The target was the bacterial crossover junction endodeoxyribonuclease RuvC.

Target sequence: MLIFGIDPGSRITGFGVIEYTGEGCKLRESGLIRLSPRLSFPKRLQKLYVDLAEKLKQSEPDQIAVEDIFCRENVKSALRIGQARGVVLLAASQTGVPVAEYSPREVKMAVVGSGRATKGQVQFMVKSILGLSEHPPTDAADALAVALCHAHKVGAARSRSK

Starting minibinder sequence: LSFFLLFIYIFVQLLRYALRVRRSGKRRERREIIAEYEEFIREYEEDLEEEEEEARRSGRGSRRRRRYIAMRRYFLPAYRKLLRALKAV

Predicted structure:
Amino acid sequence: MLIFGIDPGSRITGFGVIEYTGEGCKLRESGLIRLSPRLSFPKRLQKLYVDLAEKLKQSEPDQIAVEDIFCRENVKSALRIGQARGVVLLAASQTGVPVAEYSPREVKMAVVGSGRATKGQVQFMVKSILGLSEHPPTDAADALAVALCHAHKVGAARSRSK
Amino acid sequence: LSFFLLFIYIFVQLLRYALRVRRSGKRRERREIIAEYEEFIREYEEDLEEEEEEARRSGRGSRRRRRYIAMRRYFLPAYRKLLRALKAV
């Protein structure tokens, strides 16, 4: 099962693709979609959609997991992140595969065992679970954590339904 | 019960990673992983102590929260044993 994890952002969106086999998780791909600050905000959203849709098409995931990003200190920043997240959800929904959403607290709990986990703890667990020799970039590690959170939820659901 | 299965899963992943590093025999990689485990455990214990203190002061923790905190405390010695085993190679 291929799970595509997404960490939406207004400047940088992280993505990560894992293979979940029930026996473990393996890294397939990870990366960043960087949006130039020189682009107007509408053009940044267009590029985010186009680049993400391309990655989703290439990866052909079985399921998609998106982090629910909540609140900046000001209304304008919150609106921009919400608009970027809306574009991400649109691109994901157009694939026709299941899309799940997770809060940052849910992701941290599933990956580290603490909803208060630090960024360093998340990065360590992502590296450890996937058996990586190097830490991925922070935003890519966050996206991989979203995918791992989803894999845990899918694994738990499959065990109960047996 | 669901917290127990979650913490078992997390521990198994850390154990598998530690065993892979031990089998590789790469001394630099092993030292880096030991340092990362030390920091992980230190932050884990600090956060757990804060969470336990908050629960004592409030006195209003849910049964689910109390089970979660107890599970975190239960697994801390296992993480410490894993670190000691990684160092002993």
């Amino acid at each position: 099962m291929l799970i595509f994890g997404i960490d939406p952002g207004s400047r940088i969106t992280g993505f990560g693709v894992i293979e979940y086999t029930g026996e473990g998780c393996k890294l397939r791909e990870s990366g960043l979609i960087r949006l130039s600050p020189r682009l107007s905000f509408p053009k940044r959203l267009q590029k985010l959609y186009v680049d993400l849709a391309e990655k989703l098409k290439q990866s052909e995931p079985d399921q998609i997991a998106v982090e629910d990003i909540f609140c900046r200190e000001n209304v304008k920043s919150a609106l921009r992140i919400g608009q970027a997240r809306g574009v991400v959800l649109l691109a994901a929904s157009q694939t026709g595969v299941p899309v799940a959403e997770y809060s940052p607290r849910e992701v941290k709990m599933a990956v580290v065992g603490s909803g208060r986990a630090t960024k360093g703890q998340v990065q360590f667990m992502v590296k450890s679970i996937l058996g990586l020799s190097e830490h991925p970039p922070t935003d890519a590690a966050d996206a991989l954590a979203v995918a791992l959170c989803h894999a845990h939820k899918v694994g738990a659901a499959r065990s109960r339904s047996k | 019960l669901s917290f127990f299965l979650l913490f078992i899963y997390i521990f198994v992943q850390l154990l598998r990673y530690a065993l892979r590093v031990r089998r590789s025999g790469k001394r630099r990689e092993r030292r880096e992983i030991i340092a990362e485990y030390e920091e992980f455990i230190r932050e884990y214990e600090e956060d757990l102590e804060e969470e336990e203190e908050e629960a004592r002061r409030s006195g209003r923790g849910s049964r689910r929260r109390r089970r979660y905190i107890a599970m975190r405390r239960y697994f801390l010695p296992a993480y410490r044993k894993l670190l000691r085993a990684l160092k002993a190679v």

All structures and binding effects described here were computed predictions, and none was measured experimentally.

The first trial introduced I10D/Q13G into helix 1 of the binder, where I10 rested against target V112 and Q13 against target I129. The pair was predicted to weaken binding severely, and the starting design remained the current lead. The variant could not be placed reliably on the target. Burying a carboxylate against a nonpolar surface is costly, and glycine both removes packing and destabilizes helices, so either substitution could have been responsible.

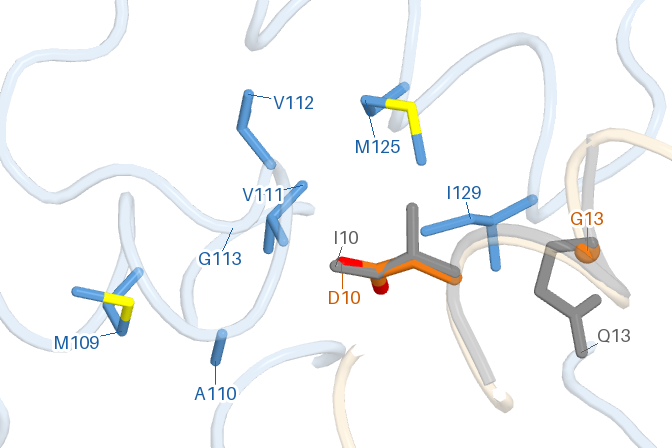
I10D/Q13G overlaid on the earlier pose near target V112, M125 and I129, with old side chains gray, new ones orange and target residues blue. Throughout, dashed lines are the polar contacts of just the one model drawn; the text goes by what most predictions agree on, which may be fewer bonds.

The second trial made I10L, exchanging the isoleucine that touched target V112 for its isomer. This variant scored far above the starting design and became the current lead. L10 kept the contact with V112 and also reached target V111 and M125. Moving the branch one carbon farther from the backbone probably let the side chain fit this hydrophobic patch more fully.

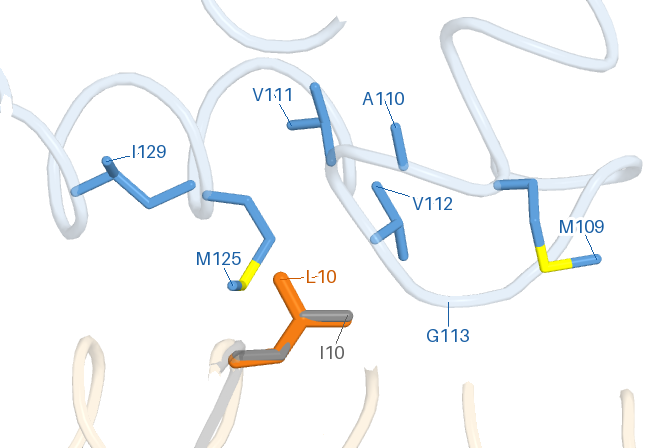
I10L among target residues including V111, V112 and M125.

Next came Y9W/Y17V, both in helix 1. Binder Y9 only grazed target I129, whereas Y17 lay across target K127, S128 and G131 and hydrogen-bonded to the backbone of L132. The variant was a poorer predicted binder and was set aside. W9 packed against I129, but V17 retained only S128, and binder L10 lost target M125. The shrunken footprint at position 17 seemed the likelier cause, although this trial did not separate the substitutions.

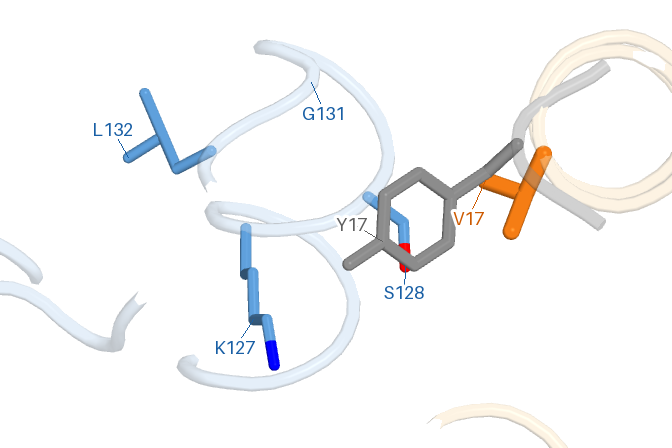
Y17V beside target K127, S128, G131 and L132.

The fourth trial combined L5E/Y37F. Binder L5, in helix 1, had no lasting contact with the target, and Y37, in helix 2, leaned on target F124. Together the substitutions were predicted to boost binding greatly, and both joined I10L in the current lead. E5 remained uninvolved and F37 still met F124, while binder F40 gained a backbone hydrogen bond to target Q121 and binder E43 added packing against target T118. Removing the hydroxyl may have let helix 2 settle more closely, but neither substitution could be credited alone.

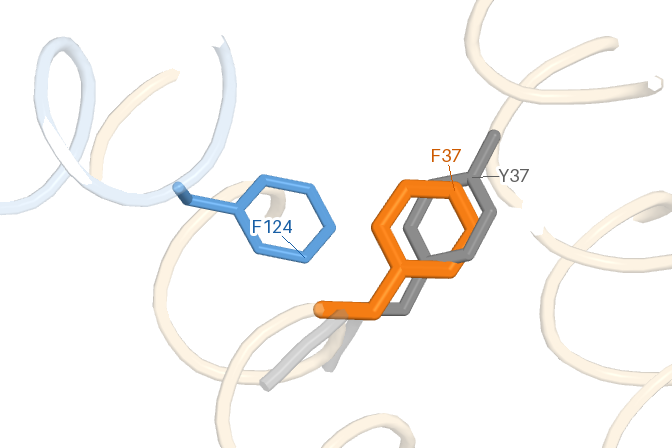
Y37F next to target F124.

Y44F/D47A altered helix 2 farther along. Binder Y44 brushed target Q121, while D47 hydrogen-bonded to target S114 and met target R116 through both packing and a salt bridge. The pair was expected to reduce affinity sharply and was not kept. No dependable bound arrangement emerged. Alanine can supply neither of the aspartate's polar interactions, which offered one explanation, though the missing tyrosine hydroxyl might also have mattered.

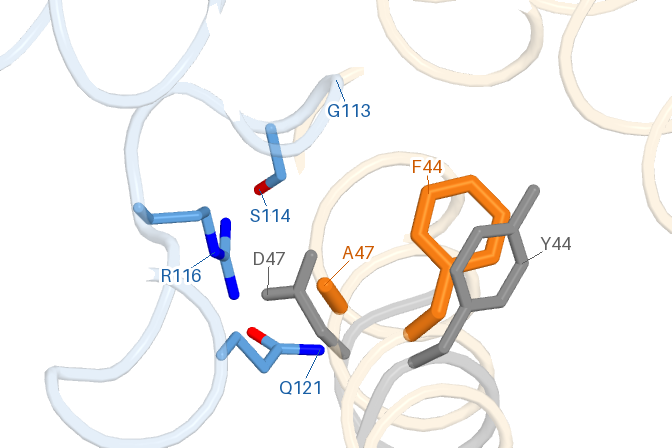
Y44F/D47A superimposed on the earlier pose, with target S114, R116 and Q121.

The sixth trial made Y9W alone, at a point where binder Y9 lightly touched target I129 and H152. Predicted binding was essentially unchanged, and the tyrosine stayed. W9 again packed against I129, so closer contact at this site brought no evident reward. Its neutrality also suggested that Y17V had caused the loss in the third trial.

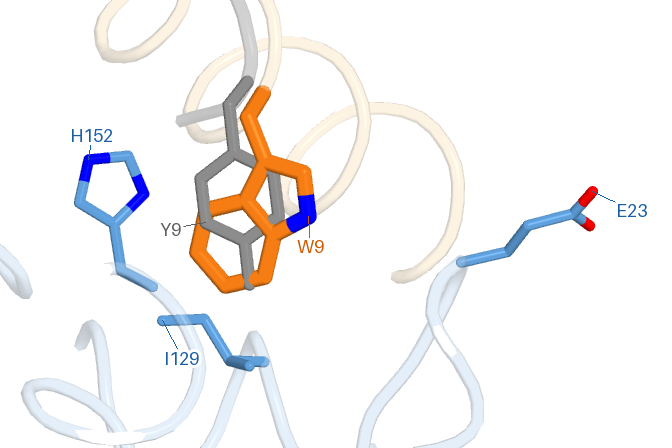
Y9W near target E23, I129 and H152.

Y17V/E51N followed. Binder Y17 still held the target stretch from K127 to L132, and E51, in helix 2, made only glancing contact with target R116. The variant scored far below the current lead and was discarded. V17 again touched only S128, N51 stayed marginal, and binder F40 lost target V112. Binder L1 gained target A156 and binder R72 bonded to the backbone of target G113, but binder R65 approached the like charge of R116. Both variants containing Y17V had now fared badly, implying a need for the tyrosine's reach and hydrogen bond, although E51N may have deepened this loss.

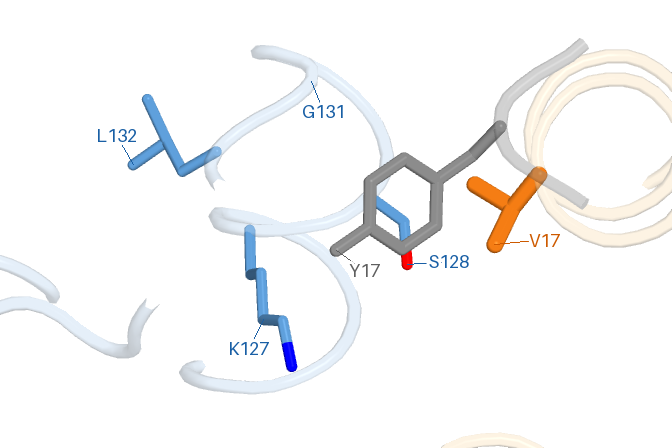
Y17V with target K127, S128, G131 and L132.

The eighth trial, L6V/L14A, changed two leucines in helix 1. Binder L6 sat against target M109, A110 and H152, and L14 against target F124 and M125. The combination was predicted to diminish binding greatly, and both leucines were retained. The variant's position on the target was too uncertain for contacts to be assigned. Shorter side chains plausibly left gaps in the hydrophobic interface, but the share of each substitution was unknown.

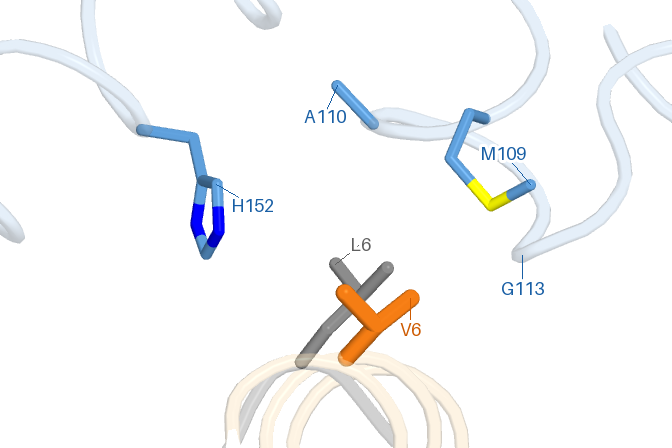
L6V laid onto the earlier pose beside target M109, A110, G113 and H152.

Y44F was then made by itself, removing the hydroxyl from the helix 2 tyrosine that skimmed target Q121. It scored about level with the current lead and was not adopted. F44 lightly touched target V112 and Q121, a salt bridge to target R116 passed from binder E50 to E51, and binder L1 reached target A156. Since the hydroxyl appeared dispensable, D47A became the probable source of the large loss in the fifth trial.

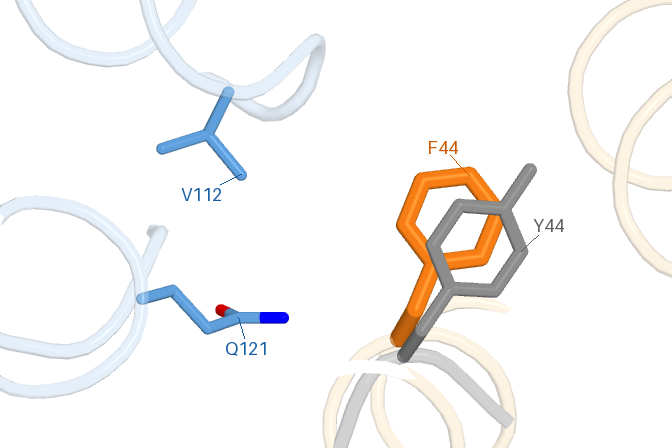
Y44F near target V112 and Q121.

The tenth trial placed L1P at the binder's amino terminus, a loop position where leucine lay against target H152. No appreciable change in affinity was expected, and the current lead stood. P1 packed against target A156 instead. A chain end can often rearrange at little cost, and one peripheral contact may simply have replaced another.

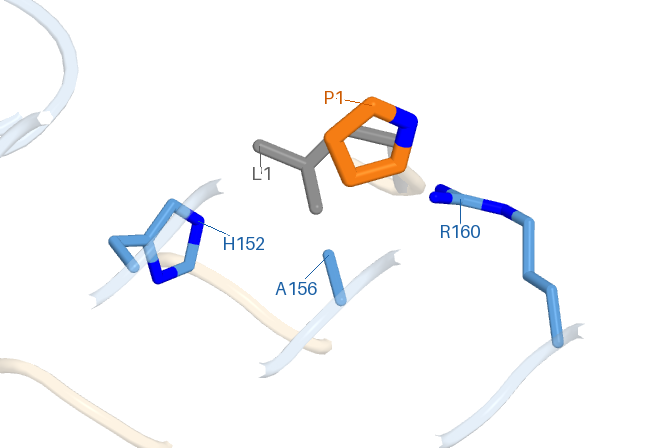
L1P with target H152, A156 and R160.

E50A replaced a helix 2 glutamate that formed a salt bridge with target R116. The variant was neither a better nor a poorer predicted binder, and E50 was kept. A50 scarcely reached the arginine, while binder L1 picked up target A156. Binder D47 and E54 also paired with R116, which probably made this particular charge redundant.

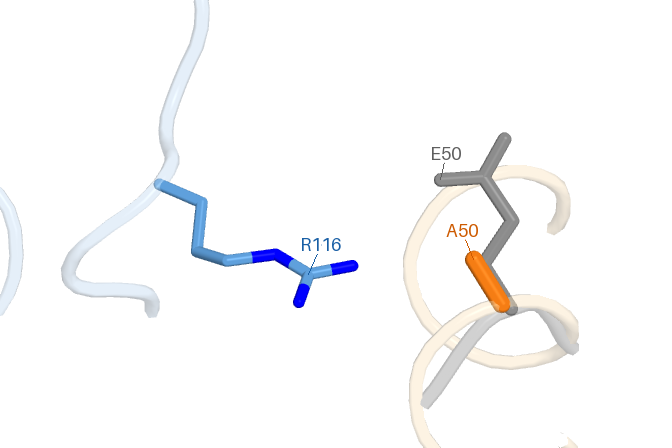
E50A beside target R116.

The twelfth trial made F3M/L6Y near the start of helix 1. Binder F3 had only faint contact with target M109, whereas L6 nestled among target M109, A110 and H152. The pair was predicted to weaken binding and was dropped. M3 made no persistent contact. Y6 hydrogen-bonded to the backbones of M109 and A110 and packed against A110 and H152, but binder F7 lost target G113 and binder L10 lost target V111. The larger ring may have gained its bonds by displacing its neighbors, although a contribution from F3M could not be excluded.

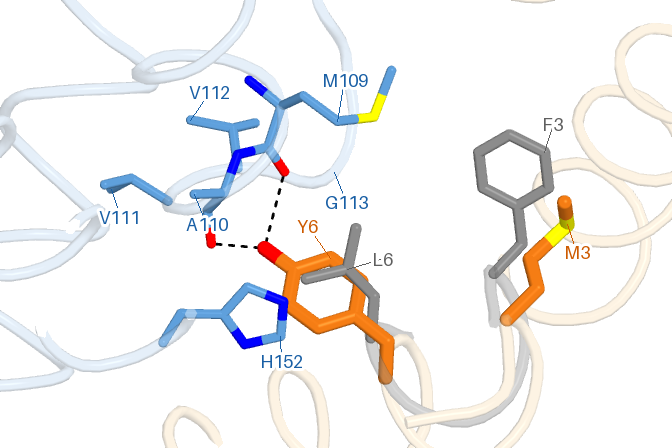
F3M/L6Y with target M109 through G113 and H152.

L1A shortened the binder's terminal leucine, which rested on target H152. Predicted binding stayed about the same, and the substitution was not carried forward. A1 had no stable partner on the target. Together with the proline variant, this suggested that packing by the first residue contributed little.

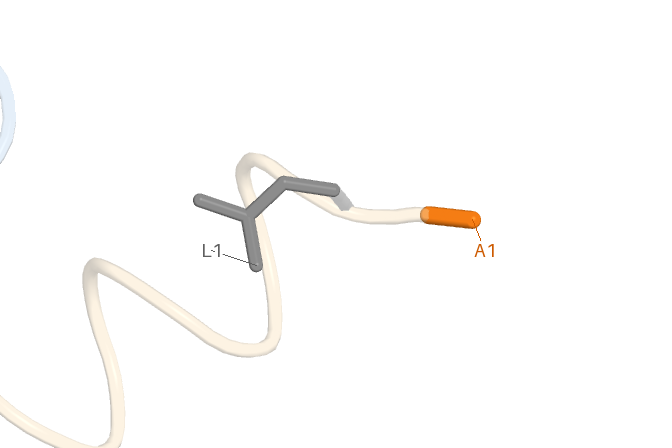
L1A, with the old binder superimposed on the new pose and no target residue near enough to be drawn.

The fourteenth trial made Y68E in helix 3, where the binder's tyrosine lay against target M109 and hydrogen-bonded to the backbone of target G113. The substitution was expected to reduce affinity, so Y68 remained. E68 still touched M109 and formed a salt bridge with target R105, but the bond to G113 was gone. The new ion pair apparently did not repay the loss of an aromatic ring and its backbone hydrogen bond.

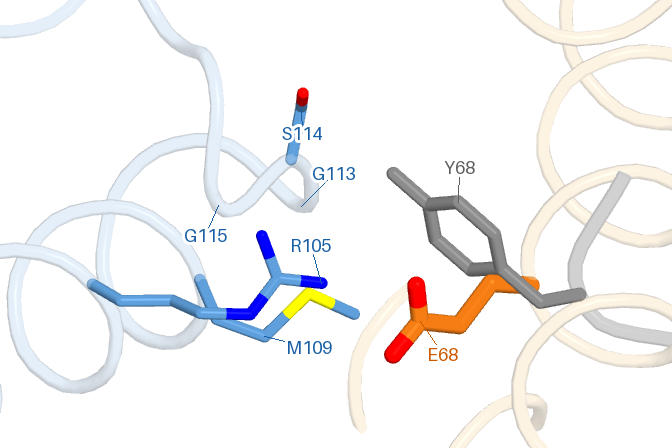
Y68E near target R105, M109 and G113.

R20F changed a helix 1 arginine that hydrogen-bonded to the backbone of target G131. The result was a much poorer predicted binder, and the arginine was retained. The modelled complex was too uncertain to show what F20 touched. Phenylalanine cannot donate the same hydrogen bond, and a rigid nonpolar ring was probably a poor match for the polar backbone of this target loop.

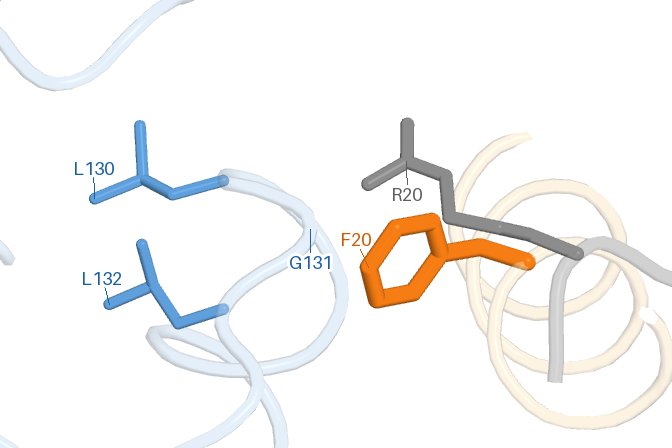
R20F overlaid on the earlier pose beside target L130, G131 and L132.

The sixteenth trial made F75L at a helix 3 position with no sustained target contact. It scored on a par with the current lead, which was left unchanged. L75 likewise stayed clear of the target, and although binder F3 now packed against target M109, no benefit followed. A conservative exchange outside the interface seemed to be tolerated.

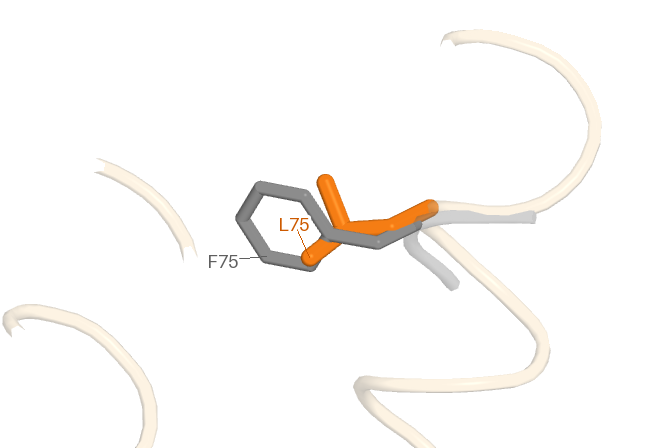
F75L, with no target residue close enough to be shown.

The best design overall was the one from the fourth trial. It carried L5E/I10L/Y37F and was predicted to bind far more strongly than the starting design, through a confidently modelled interface.

Final sequence: LSFFELFIYLFVQLLRYALRVRRSGKRRERREIIAEFEEFIREYEEDLEEEEEEARRSGRGSRRRRRYIAMRRYFLPAYRKLLRALKAV

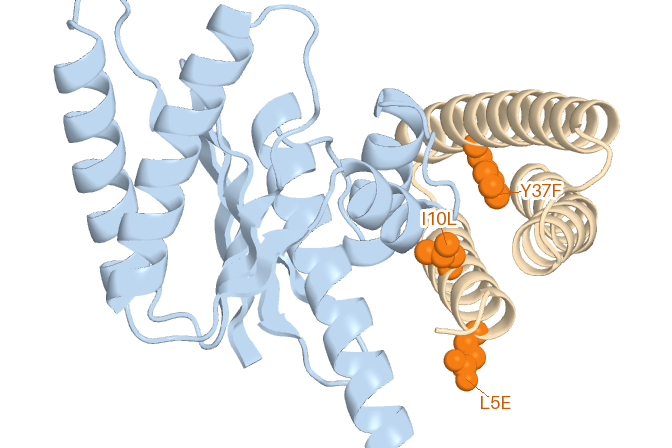
The whole final complex, with the target pale blue, the binder pale orange and the side chains of L5E/I10L/Y37F as orange spheres.

The predictions favored a binder with a closely fitted hydrophobic center. Binder L6, L10, L14, F37 and F40 covered target M109 through V112, F124 and M125. Leucine at position 10 was the only gain traced to a single substitution, while phenylalanine at 37 was favored in company with glutamate at 5. Around this center, the preferred side chains were those able to hydrogen-bond to target loops: tyrosine at binder position 17 for the L132 backbone, arginine at 20 for the G131 backbone, tyrosine at 68 for the G113 backbone, and aspartate at 47 for S114, with a salt bridge to R116. The cases for positions 17 and 47 were inferred from paired substitutions.

The predictions argued against removing those polar anchors. They also disfavored pairs of substitutions that put aspartate at binder position 10 with glycine at 13, shortened the leucines at 6 and 14, or put tyrosine at 6 with methionine at 3. Binder positions 1, 9, 44, 50 and 75 tolerated the single substitutions tried, without gain. An added hydrogen bond or salt bridge was not enough to improve predicted binding when it came at the expense of central packing or an existing bond to the target's backbone.